Client: My target is acylphosphatase: MKTLLVRISGKVQGVWYRGWTVETAKGLGLAGWVRNRADGTVEALFHGPEAAVEAMLIACRGGPPSARVDDLRVTPVAAPDQPGFSQKPSL

The starting nanobody is: QLQLQESGPGLVKPSETLSLTCTVSGGSVLVSGYSSGWIRQPPGKGLEWIGDIYDHRIKLYNPSLENRVTISVDTSKNQFSLKLSSVTAADTAVYYCARSKARFTPSLDFDVRGQGTLVTVSS

A model of the two together, with the target as the first chain:
């Protein structure tokens, strides 16, 4: 099991990135969350089996069709307290 | 066959940016399923993982260094680099670049490592 916090930069807000993230993460069986940040980035936490988290990061390079992803800045963090995968309020 | 070689200044002043380059030969700097990364060993201490680059976009960093560290890649020169800002004496260490299987987690388990380069942070 692995937990990663990801900050996603580029043209990533207003392009359905969060919705795409929820659908993709659920399809991979991941727990965590996704939210917009005031600086224009998307922030996500992914928790699950190593292979599933890796697949999620690889998918995040592209995101939904309208996105342009410039950078994924990743740090290992503690596992989430809650099961499931959800959107969180924007910060 | 695959070889990694660190290069850059051996002396950096406090508060400045430490900048190192790793030149890869005998293979590509980016290979699917692998990461290129940086580790360091402060004098008298164990190895500390700094961060990995998986491709142009995906970079994994040690949380204790995250705000100060950037790793980047230049595929045209087959090189990847480390920048560590706002250095102090605590950043004095032997710095190594390394290649390992991509795991998206802190790891000191590498396939290939450079010889290392000492960087001293001193006035």
């Amino acid at each position: 099991m692995k937990t990663l916090l990801v900050r996603i930069s580029g043209k990533v807000q207003g392009v359905w990135y969060r919705g795409w993230t929820v659908e993709t993460a659920k399809g991979l069986g991941l727990a965590g969350w996704v939210r917009n940040r005031a600086d224009g980035t998307v922030e996500a936490l992914f928790h699950g089996p190593e292979a599933a988290v890796e697949a999620m990061l690889i998918a995040c390079r592209g995101g939904p069709p309208s996105a342009r992803v410039d950078d994924l800045r990743v740090t290992p963090v503690a596992a989430p307290d809650q099961p499931g995968f959800s959107q969180k309020p924007s910060l | 066959q695959l070889q990694l070689q660190e290069s850059g200044p051996g002396l950096v002043k406090p508060s400045e940016t430490l900048s190192l380059t790793c030149t890869v030969s005998g293979g590509s700097v980016l290979v699917s399923g692998y990461s290129s990364g940086w580790i360091r060993q402060p004098p008298g201490k164990g190895l500390e993982w700094i961060g990995d680059i998986y491709d142009h976009r995906i970079k994994l960093y040690n949380p204790s260094l995250e705000n100060r560290v950037t790793i980047s890649v230049d595929t045209s020169k087959n090189q990847f680099s480390l920048k560590l800002s706002s250095v102090t004496a605590a950043d004095t260490a032997v710095y190594y670049c390394a290649r390992s299987k991509a795991r998206f987690t802190p790891s000191l388990d590498f396939d290939v490592r450079g010889q290392g380069t000492l960087v001293t942070v001193s006035s």

Where does it sit?

Consultant: Every structure and outcome here is a computed prediction, untested by experiment. Numbering is sequential along each chain, with no antibody scheme.

The binder's CDR2 runs along a target strand, with Arg57, Lys59 and Tyr61 making backbone hydrogen bonds to target Leu72 and Val74. Binder Asp55, Lys59 and framework Glu66 form salt bridges with target Arg61, Asp71 and Arg73, respectively. In CDR3, Phe104 rests against a helix at target Glu54 and Leu57.

Client: My colleague thinks L60M binds more poorly than the starting design. Is that true?

Consultant: Yes, predicted binding is weaker. Binder Leu60 lies against target Val74 and Thr75. Methionine keeps the first contact but trades the second for target Pro76. Binder Pro63 picks up target Thr75, while binder Ile58 loses target Leu57. Branched leucine may fit this strand better than flexible methionine. The start remains the parent, meaning the best design so far, on which each round builds.

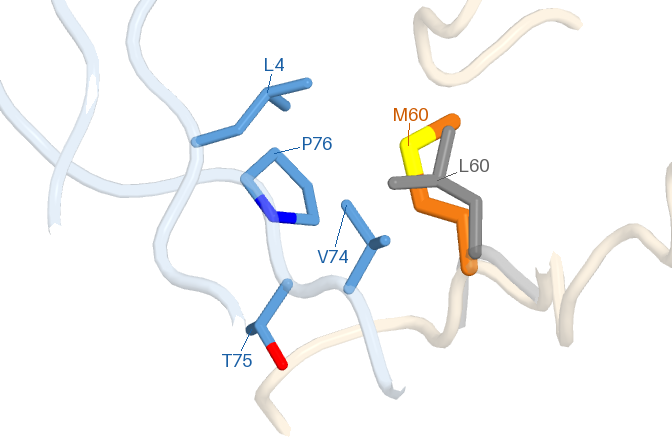
L60M is shown near target Val74, Thr75 and Pro76, with the old side chain gray, the new one orange and target residues blue. These views use one predicted model apiece and draw its polar contacts as dashes; the text counts only contacts that most of the models share.

Client: Tell me what Y54E with Y61R does to affinity.

Consultant: It lowers predicted affinity sharply. In the parent, Tyr54 has no stable target contact, while Tyr61 lies against target Arg73. The variant has no reliable pose. An arginine beside target Arg73 could be repelled, but neither mutation is tested alone.

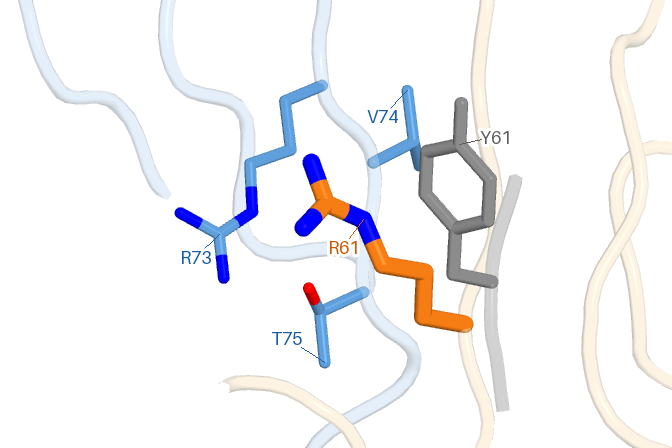
Y61R is shown with target Arg73, Val74 and Thr75.

Client: I'm tempted to drop D55W with R103W. Would I miss a better binder?

Consultant: No, drop it; modelled binding declines steeply. Binder Asp55 pairs with target Arg61, and binder Arg103 has a backbone hydrogen bond with target Lys2. Tryptophan cannot replace the salt bridge, though without a trustworthy pose the two effects remain entangled.

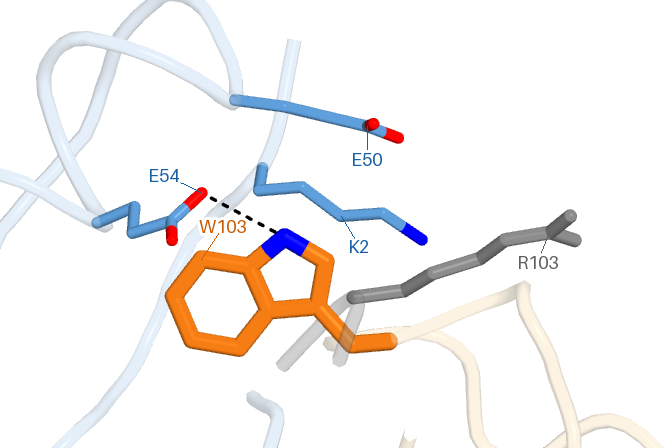
R103W is shown with target Lys2, Glu50 and Glu54.

Client: Is D55G with Y61F weaker than the parent, as my colleague suspects?

Consultant: Yes, it is predicted to be weaker. Binder Gly55 loses the bridge to target Arg61. Binder Phe61 still leans on target Arg73 but lacks tyrosine's backbone bond to target Val74. Binder Pro63 also leaves target Pro76, and binder Phe104 loses its bond to target Lys2. Either mutation could contribute.

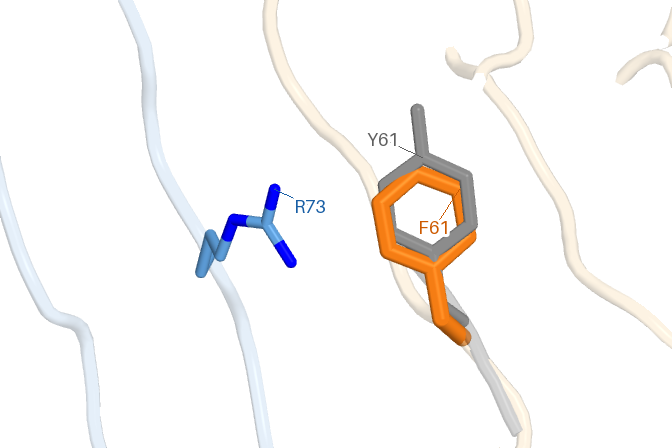
Y61F is shown beside target Arg73, with the old binder laid onto the new pose.

Client: What do K59W and R103Y together do to affinity?

Consultant: They greatly lower computed affinity, and no dependable pose emerges. The parent's Lys59 bonds to the target strand through its backbone and pairs its charge with target Asp71. A bulky, neutral ring plausibly suits that spot poorly, although R103Y may share the blame.

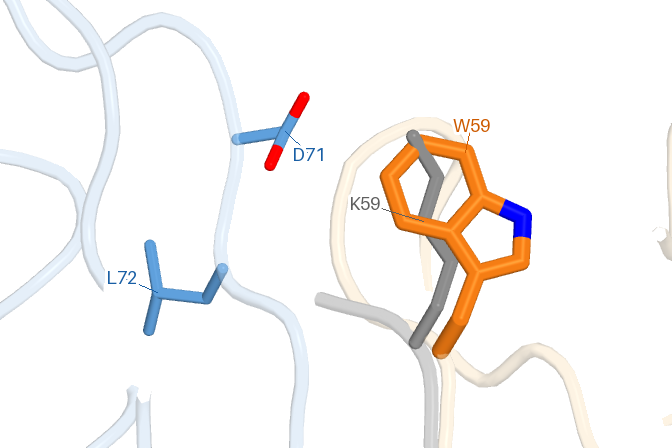
K59W is shown with target Asp71 and Leu72.

Client: Would skipping Y54N with R103N cost me a better binder?

Consultant: No, expected binding is far weaker. Binder Asn103 keeps the backbone bond with target Lys2, and binder position 54 still has no lasting contact. Elsewhere, the binder's Asp55 bridge disappears, as do its Arg57 hydrogen bonds to target Arg61 and Leu72. New contacts, binder His56 with target Ile58 and binder Thr105 with target Lys2, apparently cannot compensate.

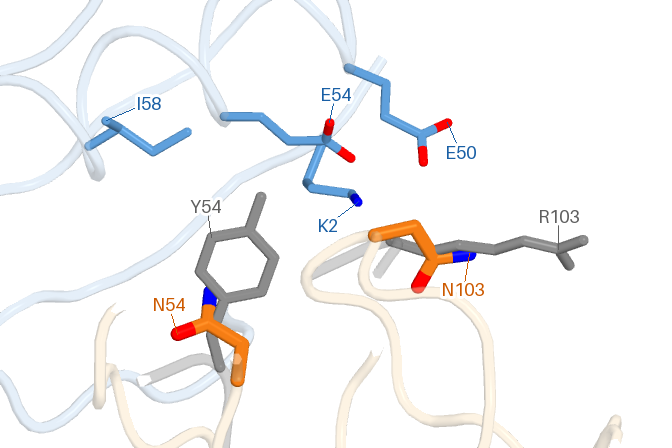
R103N and Y54N are shown with target Lys2, Glu50, Glu54 and Ile58.

Client: My colleague expects D55A alone to weaken binding. Do you agree?

Consultant: Yes, the predicted loss is large. Alanine removes the carboxylate that pairs with target Arg61, and the binder can no longer be placed with confidence. As a single mutation, this suggests that the salt bridge is an anchor.

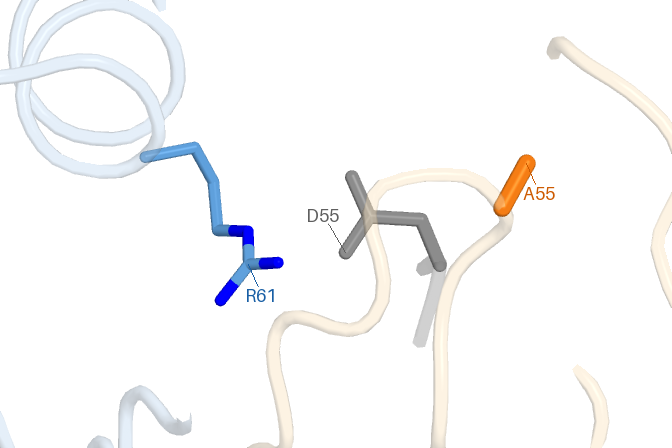
D55A is shown with target Arg61.

Client: Tell me how L60G with R103Y affects affinity.

Consultant: It lowers modelled affinity. Binder Gly60 only grazes target Val74, where leucine covered target Val74 and Thr75. Binder Tyr103 merely brushes target Lys2, Glu50 and Glu54, and both CDR3 backbone bonds to target Lys2 vanish, though binder Pro63 gains target Thr75. Lost packing and a looser loop could both matter.

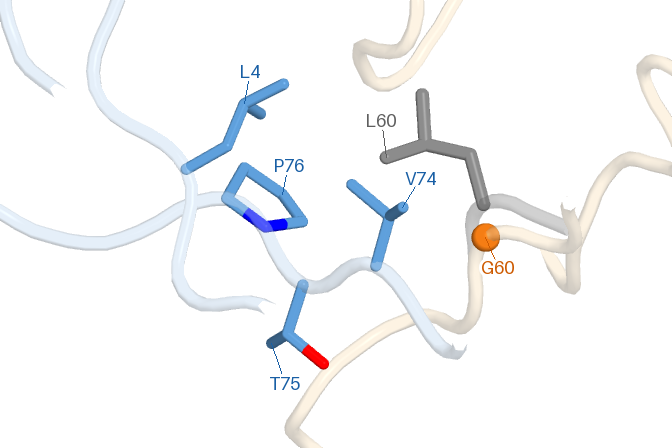
L60G is shown with target Val74, Thr75 and Pro76.

Client: If I drop Y54T with R57S, am I missing an improvement?

Consultant: No, predicted binding falls a long way. Binder Arg57 bonds to the backbones of target Arg61 and Leu72 and lies across target Val69 and Asp70. Serine, perhaps too short, only skims target Arg61. Binder Thr54 makes no steady contact, and the binder's Asp55 bridge is lost, although its His56 and Ile58 now meet the target's Ile58.

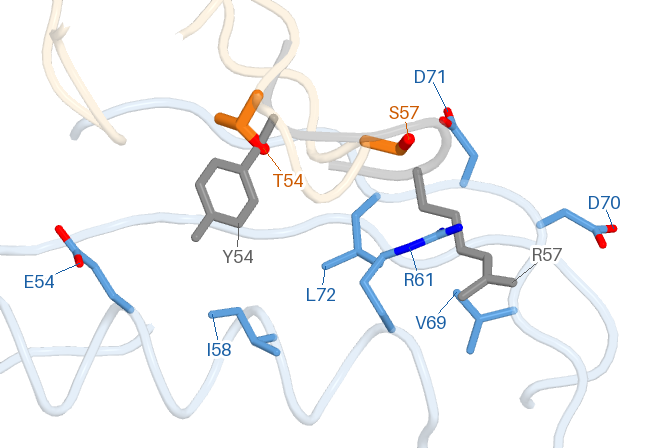
R57S and Y54T are shown with target Ile58, Arg61, Val69, Asp70 and Leu72.

Client: My colleague thinks Y54F with T105G binds more poorly than the parent. Your opinion?

Consultant: No, it is predicted to bind more strongly, and it becomes the parent. Neither tyrosine nor phenylalanine at binder position 54 holds a steady contact, and binder Gly105, like threonine, hardly reaches target Lys2. The contacts don't explain the gain, and neither mutation can take sole credit.

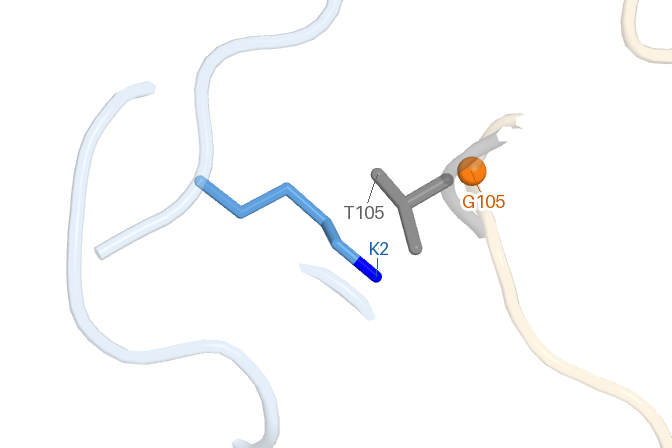
T105G is shown with target Lys2.

Client: What does L60W with Y61N do to this parent's affinity?

Consultant: It lowers computed affinity severely, and the pose changes. Binder Leu60 sat against target Val74, whereas tryptophan meets target Arg61, Val69, Asp71 and Leu72. This parent's Tyr61 both packs against and hydrogen-bonds to target Arg73, besides its backbone bond to target Val74; asparagine keeps none of that. The pair seems to disrupt the strand pairing.

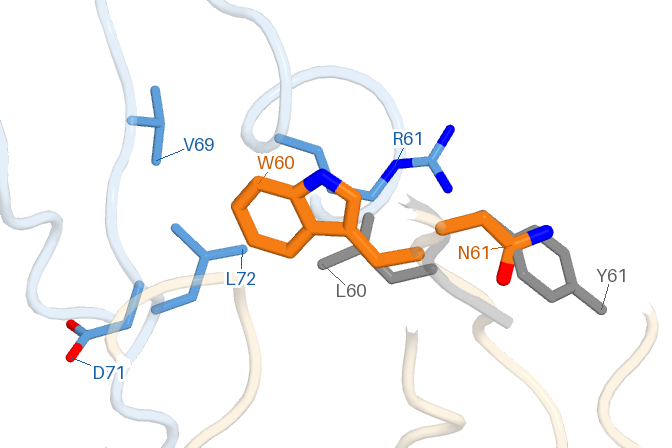
L60W and Y61N are shown with target Arg61, Val69, Asp71 and Leu72, with the old binder laid onto the new pose.

Client: Would leaving out A102K mean missing a better binder?

Consultant: No, expected binding is about the same, so the parent stays. Neither alanine nor lysine here engages the target steadily, which may explain the tolerance. Binder Arg57 loses its packing against target Asp70 but also escapes the nearby like charge of target Arg61.

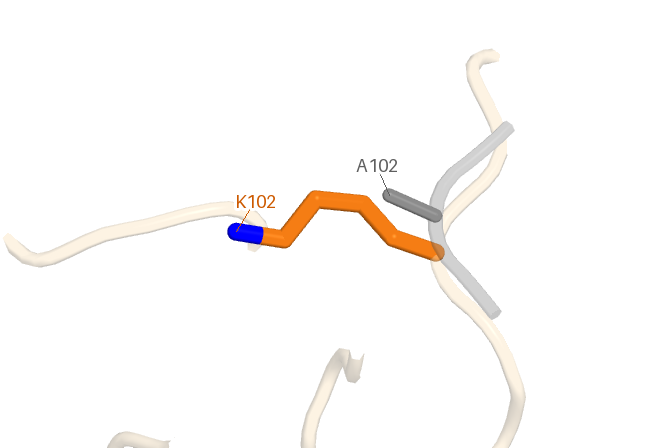
A102K is shown, with no target residue close enough to draw.

Client: Is my colleague right that D55S weakens binding?

Consultant: Yes, by a wide margin in the predictions. Serine is polar but uncharged, and the bridge to target Arg61 goes. Binder Arg57 also loses its contacts with target Arg61 and Asp70, while binder His56 gains contacts with target Ile58 and Arg61. Polarity alone appears insufficient here.

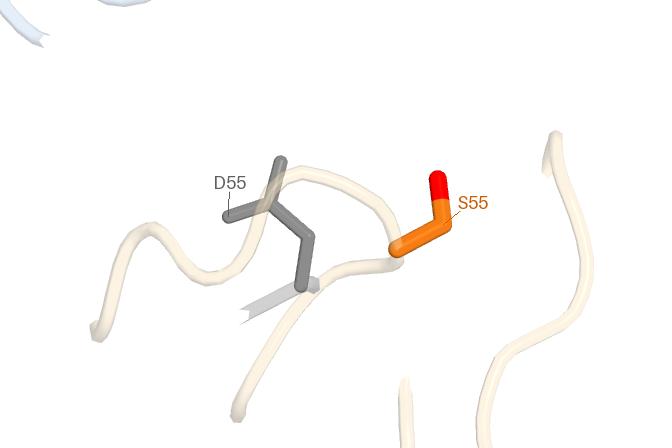
D55S is shown with the old binder laid onto the new pose and no target residue close enough to draw.

Client: Tell me what Y61K does to affinity.

Consultant: It lowers predicted affinity drastically, leaving no credible pose. Lysine removes the ring that lay against target Arg73 and puts a positive charge in its place. Every round replacing binder Tyr61 has fared worse, and this one isolates the position.

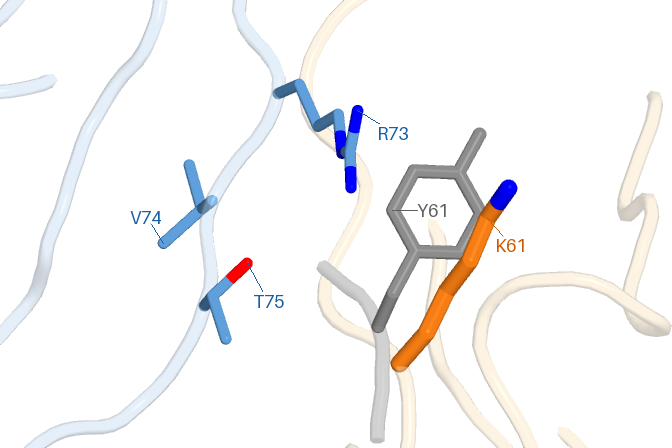
Y61K is shown with target Arg73, Val74 and Thr75.

Client: I'm tempted to drop F104W. Would I miss a better binder?

Consultant: Yes, keep it; modelled binding improves, making this the parent. Like phenylalanine, binder Trp104 rests on target Glu54 and Leu57. It gives up the backbone bond with target Lys2 but gains a hydrogen bond to target Glu54. Tryptophan's ring NH can donate to a carboxylate, which may account for the gain.

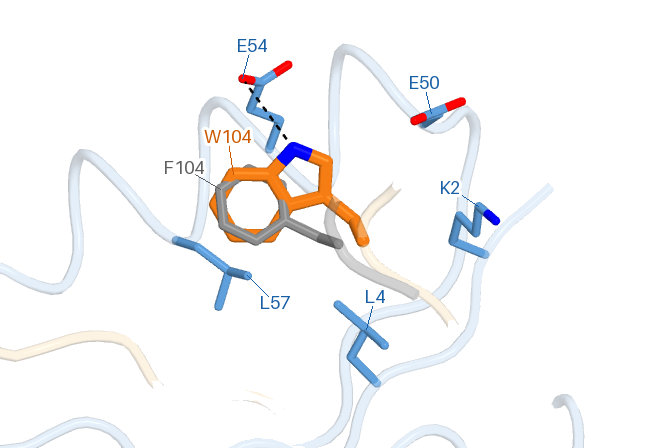
F104W is shown with target Lys2, Glu54 and Leu57.

Client: My colleague thinks A102K with W104L binds more poorly than that parent. Is it so?

Consultant: No, predicted binding is stronger, and both mutations are kept. Binder Leu104 loses tryptophan's hydrogen bond and its contact with target Leu57, but nestles against target Leu4, Val53 and Glu54 and restores the backbone bond with target Lys2. Binder Ala102 grazed target Glu50; lysine has no steady partner.

Elsewhere, binder Phe54 now meets target Glu54, binder Leu60 leaves target Thr75, and binder Arg57 loses target Asp70 while avoiding target Arg61's charge. Since A102K alone changed little on an earlier parent, leucine's nonpolar fit is a plausible cause, but W104L is never tested alone.

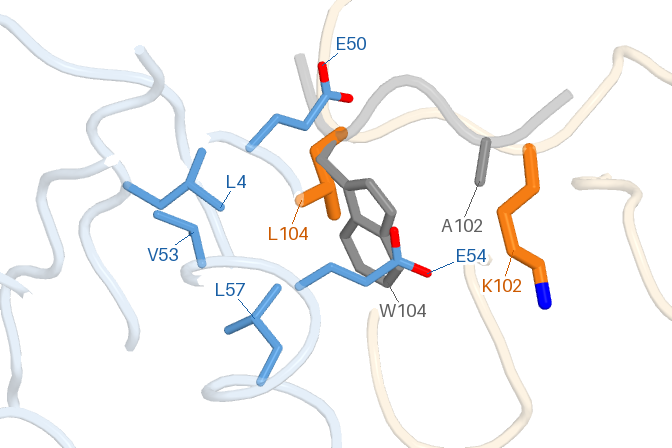
W104L and A102K are shown with target Leu4, Glu50, Val53, Glu54 and Leu57.

Client: Which design ranks best overall?

Consultant: The one carrying Y54F, A102K, F104L and T105G. It is predicted to bind far better than the start, with a confidently modelled interface. Its sequence is: QLQLQESGPGLVKPSETLSLTCTVSGGSVLVSGYSSGWIRQPPGKGLEWIGDIFDHRIKLYNPSLENRVTISVDTSKNQFSLKLSSVTAADTAVYYCARSKKRLGPSLDFDVRGQGTLVTVSS

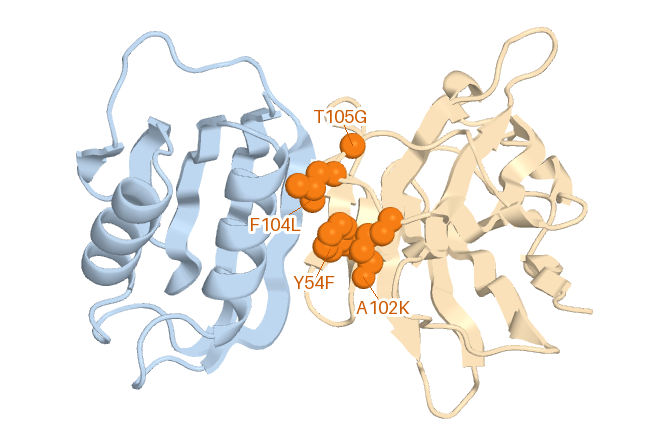
The final complex is shown with the target pale blue, the binder pale orange and side chains that differ from the start as orange spheres.

Client: So what does this target want from a binder?

Consultant: The predictions favor a CDR2 paired with the target strand at Leu72 and Val74, flanked by complementary charges: binder Asp55 for target Arg61, and binder Lys59 for target Asp71. They also favor the binder's long Arg57, its Leu60 against target Val74, and its Tyr61 against target Arg73. Single mutations support binder Asp55, Leu60 and Tyr61 most directly. Binder Ile58 and Glu66 contribute contacts but are never varied.

In CDR3, the best design puts a branched, nonpolar Leu104 against target Leu4 and Val53. Binder Phe54 and Gly105 are favored as a pair, while position 102 tolerates alanine or lysine. The predictions argue against removing the binder's negative charge at 55, placing a positive charge at 61, or exchanging its Leu60 for something more flexible, much smaller or much bulkier.